Client: My target is the EthD protein from Micrococcales, possibly just one domain of it. The site spans helical stretches, loops and a short strand.

The target sequence is: MDHASTGLLIVTTTPAPGVSEPDFHRWYDEVHVPELRQRVPGIESVERYRGSDAEHPTRFVAVYRISRPANDVLADMRTPGVPGAAAFVDVAAHPPVIAGFDAIG

The starting antibody Fv is: VH: QVQLKQSGAELMKPGASVKISCKATGYNIYLHPMEWVKQRPGHGLEWIGEIALVMNFINYNEKFKGKATLTADTSSNTAYMQLSSLTSEDSAVYYCARGKTDEDNWLSTLGFDFWGQGTSVTVSS VL: DIQLTQSPASLSASVGETVTITCRASGNADKWLAWYQQKQGKSPQLLVYNAANLVDGVPSRFSGSGSGTQYSLKINSLQPEDFGNYYCQHIDYYSYTFGGGTKLELK

In silico complex, binder last:
């Protein structure tokens, strides 16, 4: 249990057409997450998961533990400056789903 | 290619509600925020709020909280704004507009790159 | 919660002249500033975003500049189709604020 965590962001993504899984994960872990944590206060940890649904074999989830209200973290994520994000993420056939959650109590 | 088509002019009585539609063609409204703007003669442009479907939230200008309600229907690629408890102050042209996203940050809004033709709402006194 | 002050409020100019419209922010706008043109009876059209980036299809005689609290839209060699109203807009995480507008009229 992370004492600093007051909420979650759950982000579902699919790699862009032509992006290999190794390239997608390398970008996500080595470029995307570090950039977000540098720009966006209150991201405490990020855990990543592969979807288990056979009909969506390249659906991935990132679970961000956050220490600020979810809507404030989402607002800060809208700041321009994450290079090449659209080049790695499908925004057409399987667009991202982003949801914020605040802790109960 | 991108086009926003709004519903027609409305003549309304005080206290009524009106719902303005904004149908998008040429793109998926899930992928871009939909913005709403009020324009009265002599008052310039006022941002009302936005609906950002990819992030599952709606953001209102504080001045319009309780006045405007934003919704969207992805199956018809249409956004809506309802104005409640109409007064003469609500007589204006209302625009929907698409939020321009950044190639480097698909959540961002850099400006409003496509606009509907506007919907005139007139509230009788 | 940045306020924008446009100047001048109105401006008369002849075809072929060069004009500059300014937008002053009450605090640092960080170049997150857009410019729009609105002709009589028409919807606004985006000209510039991020203070200086010209939207595709906008003539190169338009240019935006500025940083911090001071921003400008310059129109070189005015054409007949350039007359109308111009608005600046600050882009914020939580809100979008428009300037009061500048009316550009044929002298």
């Amino acid at each position: 249990m992370d004492h600093a965590s007051t909420g979650l962001l759950i982000v579902t993504t699919t790699p862009a057409p032509g992006v290999s899984e190794p390239d997608f994960h390398r970008w996500y872990d080595e470029v995307h997450v570090p950039e977000l944590r540098q720009r966006v206060p209150g991201i405490e940890s990020v855990e990543r998961y592969r979807g288990s649904d056979a009909e969506h074999p390249t659906r991935f989830v990132a679970v961000y533990r956050i220490s600020r209200p979810a809507n404030d973290v989402l607002a800060d994520m809208r700041t321009p400056g994450v290079p090449g994000a659209a080049a790695f993420v499908d925004v057409a056939a399987h667009p991202p789903v982003i949801a914020g959650f605040d802790a109960i109590g | 290619q991108v086009q926003l088509k709004q519903s027609g002019a409305e003549l309304m009585k005080p206290g009524a509600s009106v719902k303005i539609s904004c149908k998008a063609t040429g793109y998926n409204i899930y992928l871009h925020p939909m913005e709403w703007v009020k324009q009265r003669p002599g008052h310039g442009l006022e941002w009302i709020g936005e609906i950002a479907l990819v992030m599952n939230f709606i953001n209102y200008n504080e001045k319009f909280k309780g006045k405007a309600t934003l919704t969207a229907d992805t199956s018809s690629n249409t956004a809506y704004m309802q104005l409640s408890s109409l007064t003469s102050e609500d007589s204006a042209v209302y625009y929907c507009a698409r939020g321009k996203t950044d190639e480097d940050n698909w959540l961002s809004t850099l400006g409003f790159d496509f606009w509907g033709q506007g919907t005139s709402v007139t509230v009788s006194s | 919660d940045i306020q924008l002050t446009q100047s001048p409020a109105s401006l008369s100019a002849s075809v072929g002249e060069t004009v500059t419209i300014t937008c002053r922010a009450s605090g640092n706008a960080d170049k997150w500033l857009a410019w729009y043109q609105q002709k009589q009876g028409k919807s606004p059209q985006l000209l510039v975003y991020n203070a200086a980036n010209l939207v595709d299809g906008v003539p190169s005689r338009f240019s935006g500049s500025g940083s911090g609290t001071q921003y400008s839209l310059k129109i070189n060699s005015l054409q007949p189709e350039d007359f109308g109203n111009y608005y600046c807009q600050h882009i914020d995480y939580y809100s979008y604020t428009f300037g009061g507008g500048t009316k550009l009229e044929l002298k």

Consultant: Every structure and outcome here is a computed prediction, untested by experiment. Numbering runs sequentially along each chain, with no antibody scheme. H: and L: mark the binder's heavy and light chains, and target residues have no prefix.

Client: What happens in the first trial, H:p.Val54Met?

Consultant: Predicted affinity rises, and the mutation is kept. Like valine, methionine in this CDR-H2 position rests on Pro96 and shares a backbone hydrogen bond with Ile98. Elsewhere, H:Trp106 trades Ile98 for Val89 and H:Leu31 leaves Val91. These contacts do not clearly explain the gain.

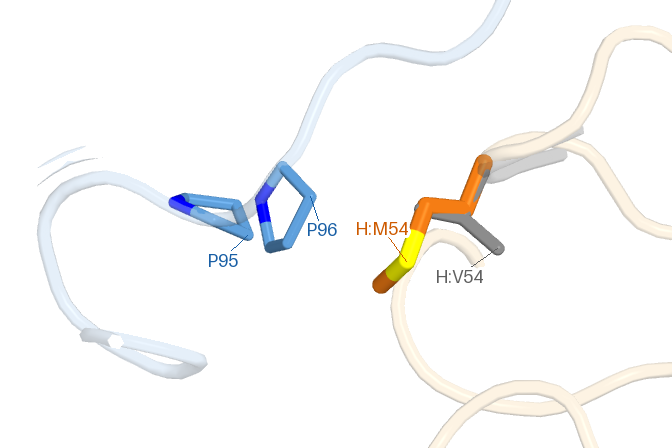
H:p.Val54Met beside Pro95 and Pro96, with the old side chain gray, the new one orange and target residues blue. These views use one predicted model apiece and draw its polar contacts as dashes; the text goes by what most predictions agree on, which may be fewer bonds.

Client: And H:p.Asn56Pro + H:p.Phe57Ile + H:p.Asn105Lys?

Consultant: That is far inferior by the score to the best design so far, so it is dropped. Proline loses the hydrogen bond from H:Asn56 to Ile98, and H:Met54 loses its own too. H:Lys105 exchanges bonds to the Met77 and Thr79 backbone for a Glu35 salt bridge, close to the like-charged Arg39. Either disruption could be costly.

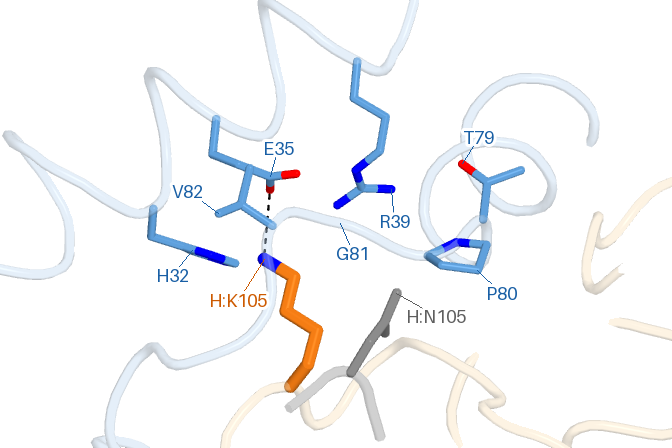
H:p.Asn105Lys with Glu35, Arg39 and Thr79.

Client: How about H:p.Ala52Ile + H:p.Asp102His + L:p.Tyr94Arg?

Consultant: This set is superior by the score and carries forward. H:Ile52 reaches Arg78, whereas alanine had no lasting contact. In CDR-L3, where tyrosine hydrogen-bonded to Asp72, L:Arg94 forms salt bridges with Asp72 and Asp76, despite nearby Arg68. H:His102, like the aspartate, only grazes Pro80. Added packing and charge pairing may both help.

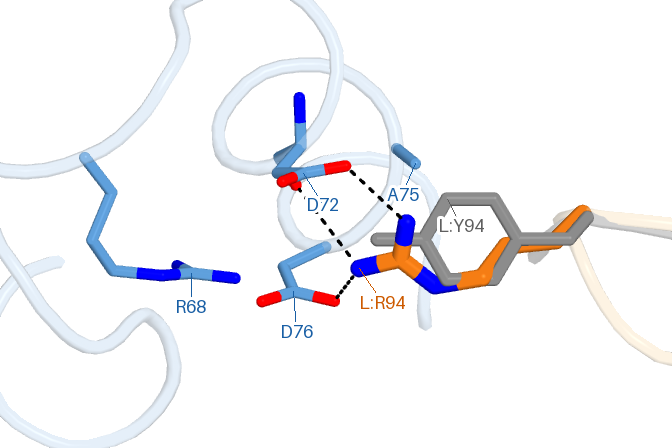
L:p.Tyr94Arg among Arg68, Asp72, Ala75 and Asp76.

Client: What does H:p.Leu31Met do?

Consultant: Predicted affinity is essentially unchanged, so leucine stays. This CDR-H1 side chain moves from Pro95 to Val91, apparently an even exchange of hydrophobic contacts.

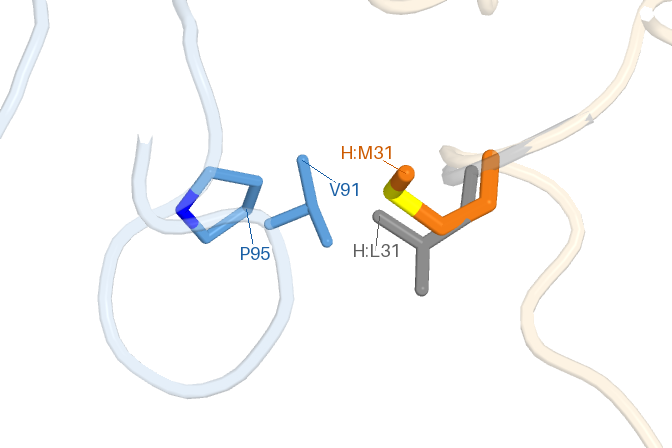
H:p.Leu31Met near Val91 and Pro95.

Client: What about H:p.Tyr30Arg + H:p.His102Ile + H:p.Asp104Thr?

Consultant: Predicted affinity falls sharply, and the set is discarded. H:Tyr30 lies against Pro95 and hydrogen-bonds to the Pro96 backbone, while arginine holds neither. In CDR-H3, H:Ile102 has no stable partner, and although H:Thr104 bonds to the backbone from Gly84 to Ala86, H:Asn105 releases Met77 through Thr79. The losses probably outweigh the new contacts.

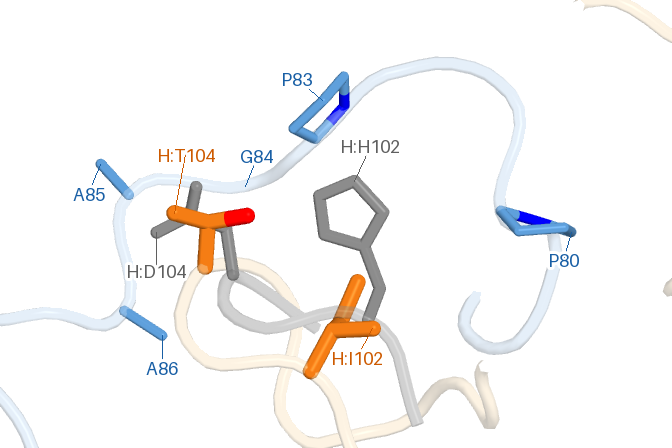
H:p.Asp104Thr + H:p.His102Ile with Pro80 and Pro83 through Ala86.

Client: How does H:p.Glu50Trp + H:p.Phe57Ile + L:p.Arg94Met fare?

Consultant: By the score it is far inferior, and it is not kept. H:Trp50 touches Arg78 but cannot replace glutamate's salt bridge. L:Met94 likewise gives up the bridges to Asp72 and Asp76, and H:Ile57 loses Asn71. Hydrophobic contact seems a poor substitute for charge pairing here.

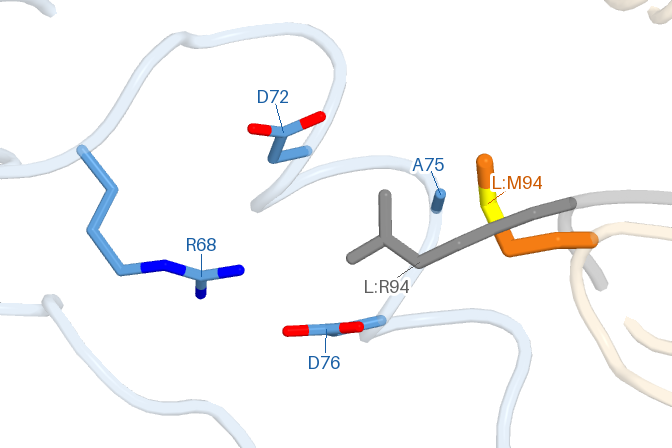
L:p.Arg94Met near Asp72, Ala75 and Asp76.

Client: And H:p.Tyr30His alone?

Consultant: Predicted affinity falls, so tyrosine remains. Histidine preserves the Pro95 and Pro96 contacts, but H:Asn56 loses its hydrogen bond to Ile98, as does L:Arg94 to the Asp72 backbone. The smaller ring may seat the binder differently.

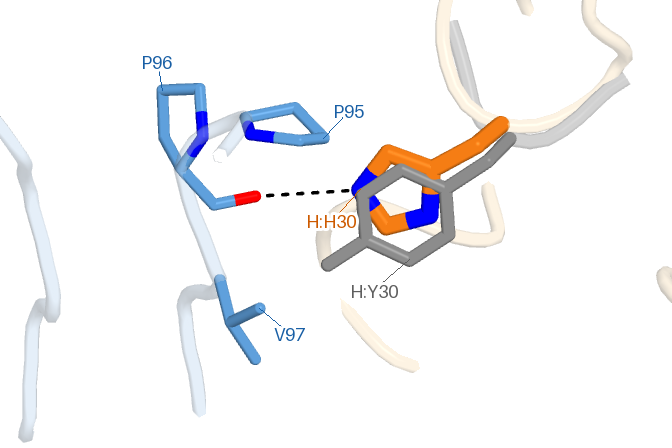
H:p.Tyr30His beside Pro95, Pro96 and Val97.

Client: What comes of H:p.Trp106Phe + H:p.Ser108Val + L:p.Tyr93Asn?

Consultant: Predicted affinity rises, making this the best design so far. H:Phe106 keeps tryptophan's hydrophobic patch of Ala85, Ala86, Val89 and Val91 and adds Pro96. H:Val108 presses against Arg78 and Thr79, where serine only brushed Arg78. L:Asn93 leaves Pro80 but gains hydrogen bonds to Asp76 and the Ala75 backbone. Together these appear to outweigh H:Asn105 losing its bonds to Met77 and Arg78.

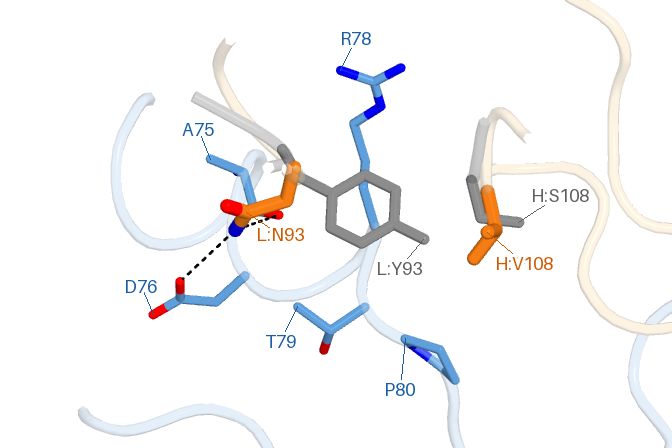
L:p.Tyr93Asn + H:p.Ser108Val with Ala75, Asp76, Arg78 and Thr79.

Client: What about H:p.Tyr30Met + H:p.Glu50Arg + H:p.Phe106Met?

Consultant: It is far inferior by the score and is set aside. No reliable binding arrangement emerges, so the new contacts are unknown. Arginine in place of Arg78's acidic partner could repel it, and the rings that met Pro95 and Pro96 are gone, but any explanation is conjecture.

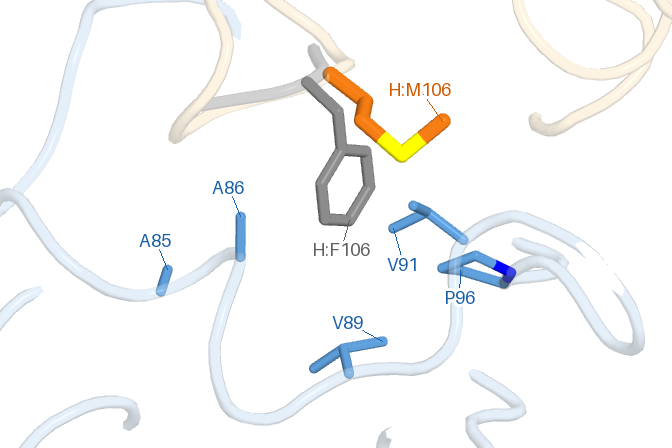
H:p.Phe106Met with Ala85, Ala86, Val89, Val91 and Pro96.

Client: And the trial of H:p.Leu31Tyr + H:p.Ile52Val + H:p.Leu107Ala?

Consultant: Predicted affinity falls steeply, and none is retained. H:Ala107 keeps the backbone bond to Arg78 but loses leucine's packing against Met77, Arg78 and Ile98, while H:Val52 hardly reaches Arg78. H:Tyr31 adds a bond to the Ala92 backbone, which presumably cannot make up for the space the shorter side chains leave.

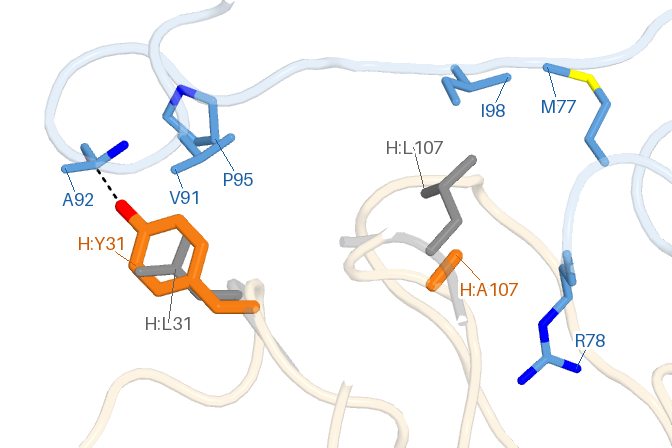
H:p.Leu107Ala + H:p.Leu31Tyr with Met77, Arg78, Ala92, Pro95 and Ile98.

Client: How does L:p.Asn53Ser compare?

Consultant: It is about level by the score, and asparagine stays. Neither residue at this CDR-L2 position engages the target consistently.

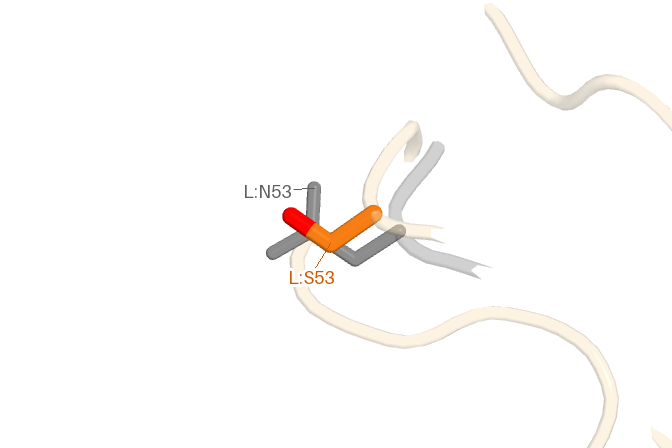
L:p.Asn53Ser, with no target residue close enough to draw.

Client: What of H:p.Tyr30Asn + H:p.Phe57Glu + L:p.Val55Ala?

Consultant: A large fall in predicted affinity rules it out. H:Asn30 lets go of Pro95 and Pro96. H:Glu57 merely skims Asn71 and Arg78, where phenylalanine lay against Asn71 and Leu74. L:Ala55, like valine, has no regular target contact, so the heavy-chain losses are the likelier cause.

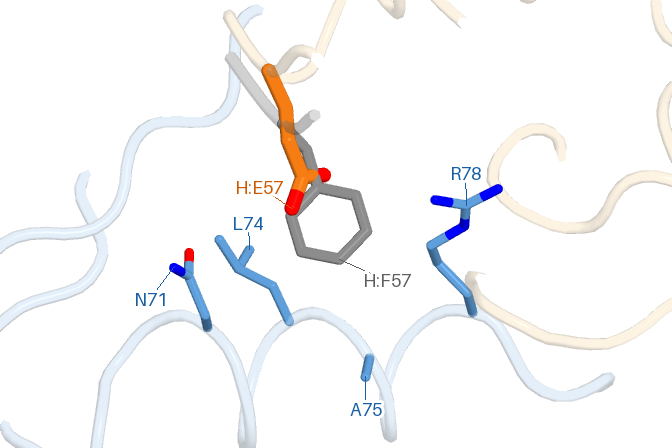
H:p.Phe57Glu near Asn71, Leu74 and Arg78.

Client: How about H:p.Phe57Leu + H:p.Thr109Pro + L:p.Asn93Lys?

Consultant: The result is superior by the score and is adopted. H:Leu57 still covers Asn71 and Leu74, so a ring seems unnecessary there. H:Pro109 leans on Arg78 in place of threonine's hydrogen bond. L:Lys93 turns the hydrogen bond with Asp76 into a salt bridge, which plausibly suits this acidic helix, though no mutation can be credited alone.

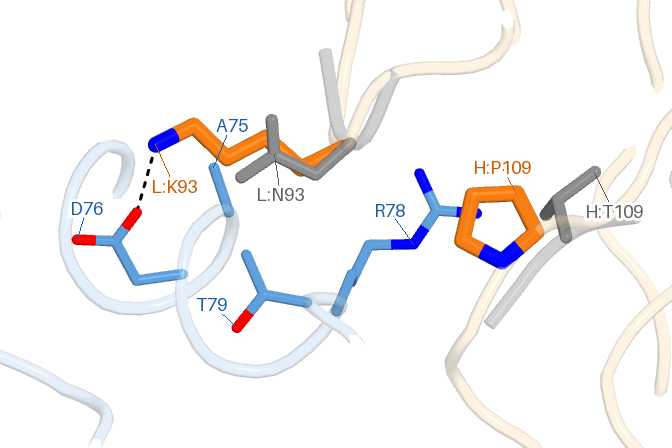
L:p.Asn93Lys + H:p.Thr109Pro with Ala75, Asp76, Arg78 and Thr79.

Client: And H:p.Leu57Asn + H:p.Phe106Val + H:p.Leu107Tyr?

Consultant: Far inferior by the score, this set is left behind. The binder's placement is too uncertain to read contacts. Valine may underfill phenylalanine's patch, tyrosine may crowd the space by Met77 and Ile98, and polar asparagine may suit Leu74 poorly.

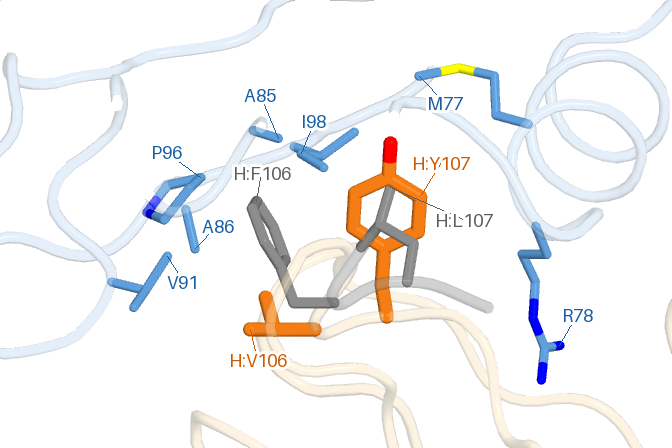
H:p.Leu107Tyr + H:p.Phe106Val with Met77, Arg78, Val91, Pro96 and Ile98.

Client: What happens with H:p.Tyr30Asn + H:p.Leu31Gly + H:p.Glu103Tyr?

Consultant: Predicted affinity falls a long way, and the best design so far stands. H:Asn30 and H:Gly31 both lose Pro95, and the bond to Pro96 goes too. H:Tyr103 scarcely meets Ala86, much like glutamate, so the loss of CDR-H1 contact is the probable cause.

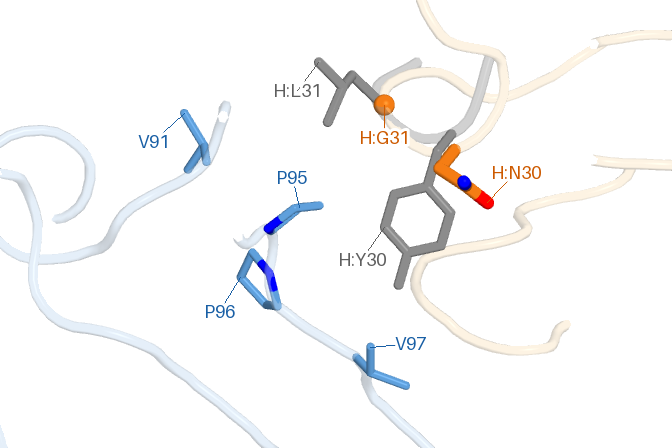
H:p.Tyr30Asn + H:p.Leu31Gly near Val91, Pro95 and Pro96.

Client: Which design is best overall?

Consultant: It carries H:p.Ala52Ile + H:p.Val54Met + H:p.Phe57Leu + H:p.Asp102His + H:p.Trp106Phe + H:p.Ser108Val + H:p.Thr109Pro + L:p.Tyr93Lys + L:p.Tyr94Arg. It is far superior to the start by the score, and its interface is predicted with confidence.

Its sequence is: VH: QVQLKQSGAELMKPGASVKISCKATGYNIYLHPMEWVKQRPGHGLEWIGEIILMMNLINYNEKFKGKATLTADTSSNTAYMQLSSLTSEDSAVYYCARGKTHEDNFLVPLGFDFWGQGTSVTVSS VL: DIQLTQSPASLSASVGETVTITCRASGNADKWLAWYQQKQGKSPQLLVYNAANLVDGVPSRFSGSGSGTQYSLKINSLQPEDFGNYYCQHIDKRSYTFGGGTKLELK

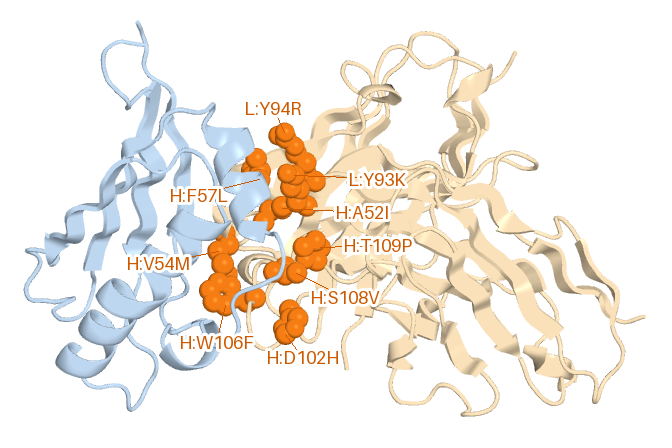
The whole final complex, with the target pale blue, the binder pale orange and side chains that differ from the start as orange spheres.

Client: So what does this target want from a binder?

Consultant: The predictions favor surrounding Arg78 with an acidic partner, H:Glu50, a hydrogen bond from L:Tyr96, and nonpolar packing from H:Ile52, H:Met55, H:Leu107 and H:Pro109. They favor positive charges, L:Lys93 and L:Arg94, opposite Asp76 and Asp72. The hydrophobic surfaces suit H:Tyr30 on Pro95, an aromatic H:Phe106 by Val89 and Val91, and H:Leu57 on Leu74, while H:Met54 and H:Asn56 hydrogen-bond to the strand at Ile98.

They disfavor replacing H:Tyr30, putting proline in place of H:Asn56, removing the salt bridges, greatly resizing H:Leu107, or swapping H:Leu57 for a polar residue. Only the H:Tyr30 warning has support from an isolated mutation; the others are inferred from combinations.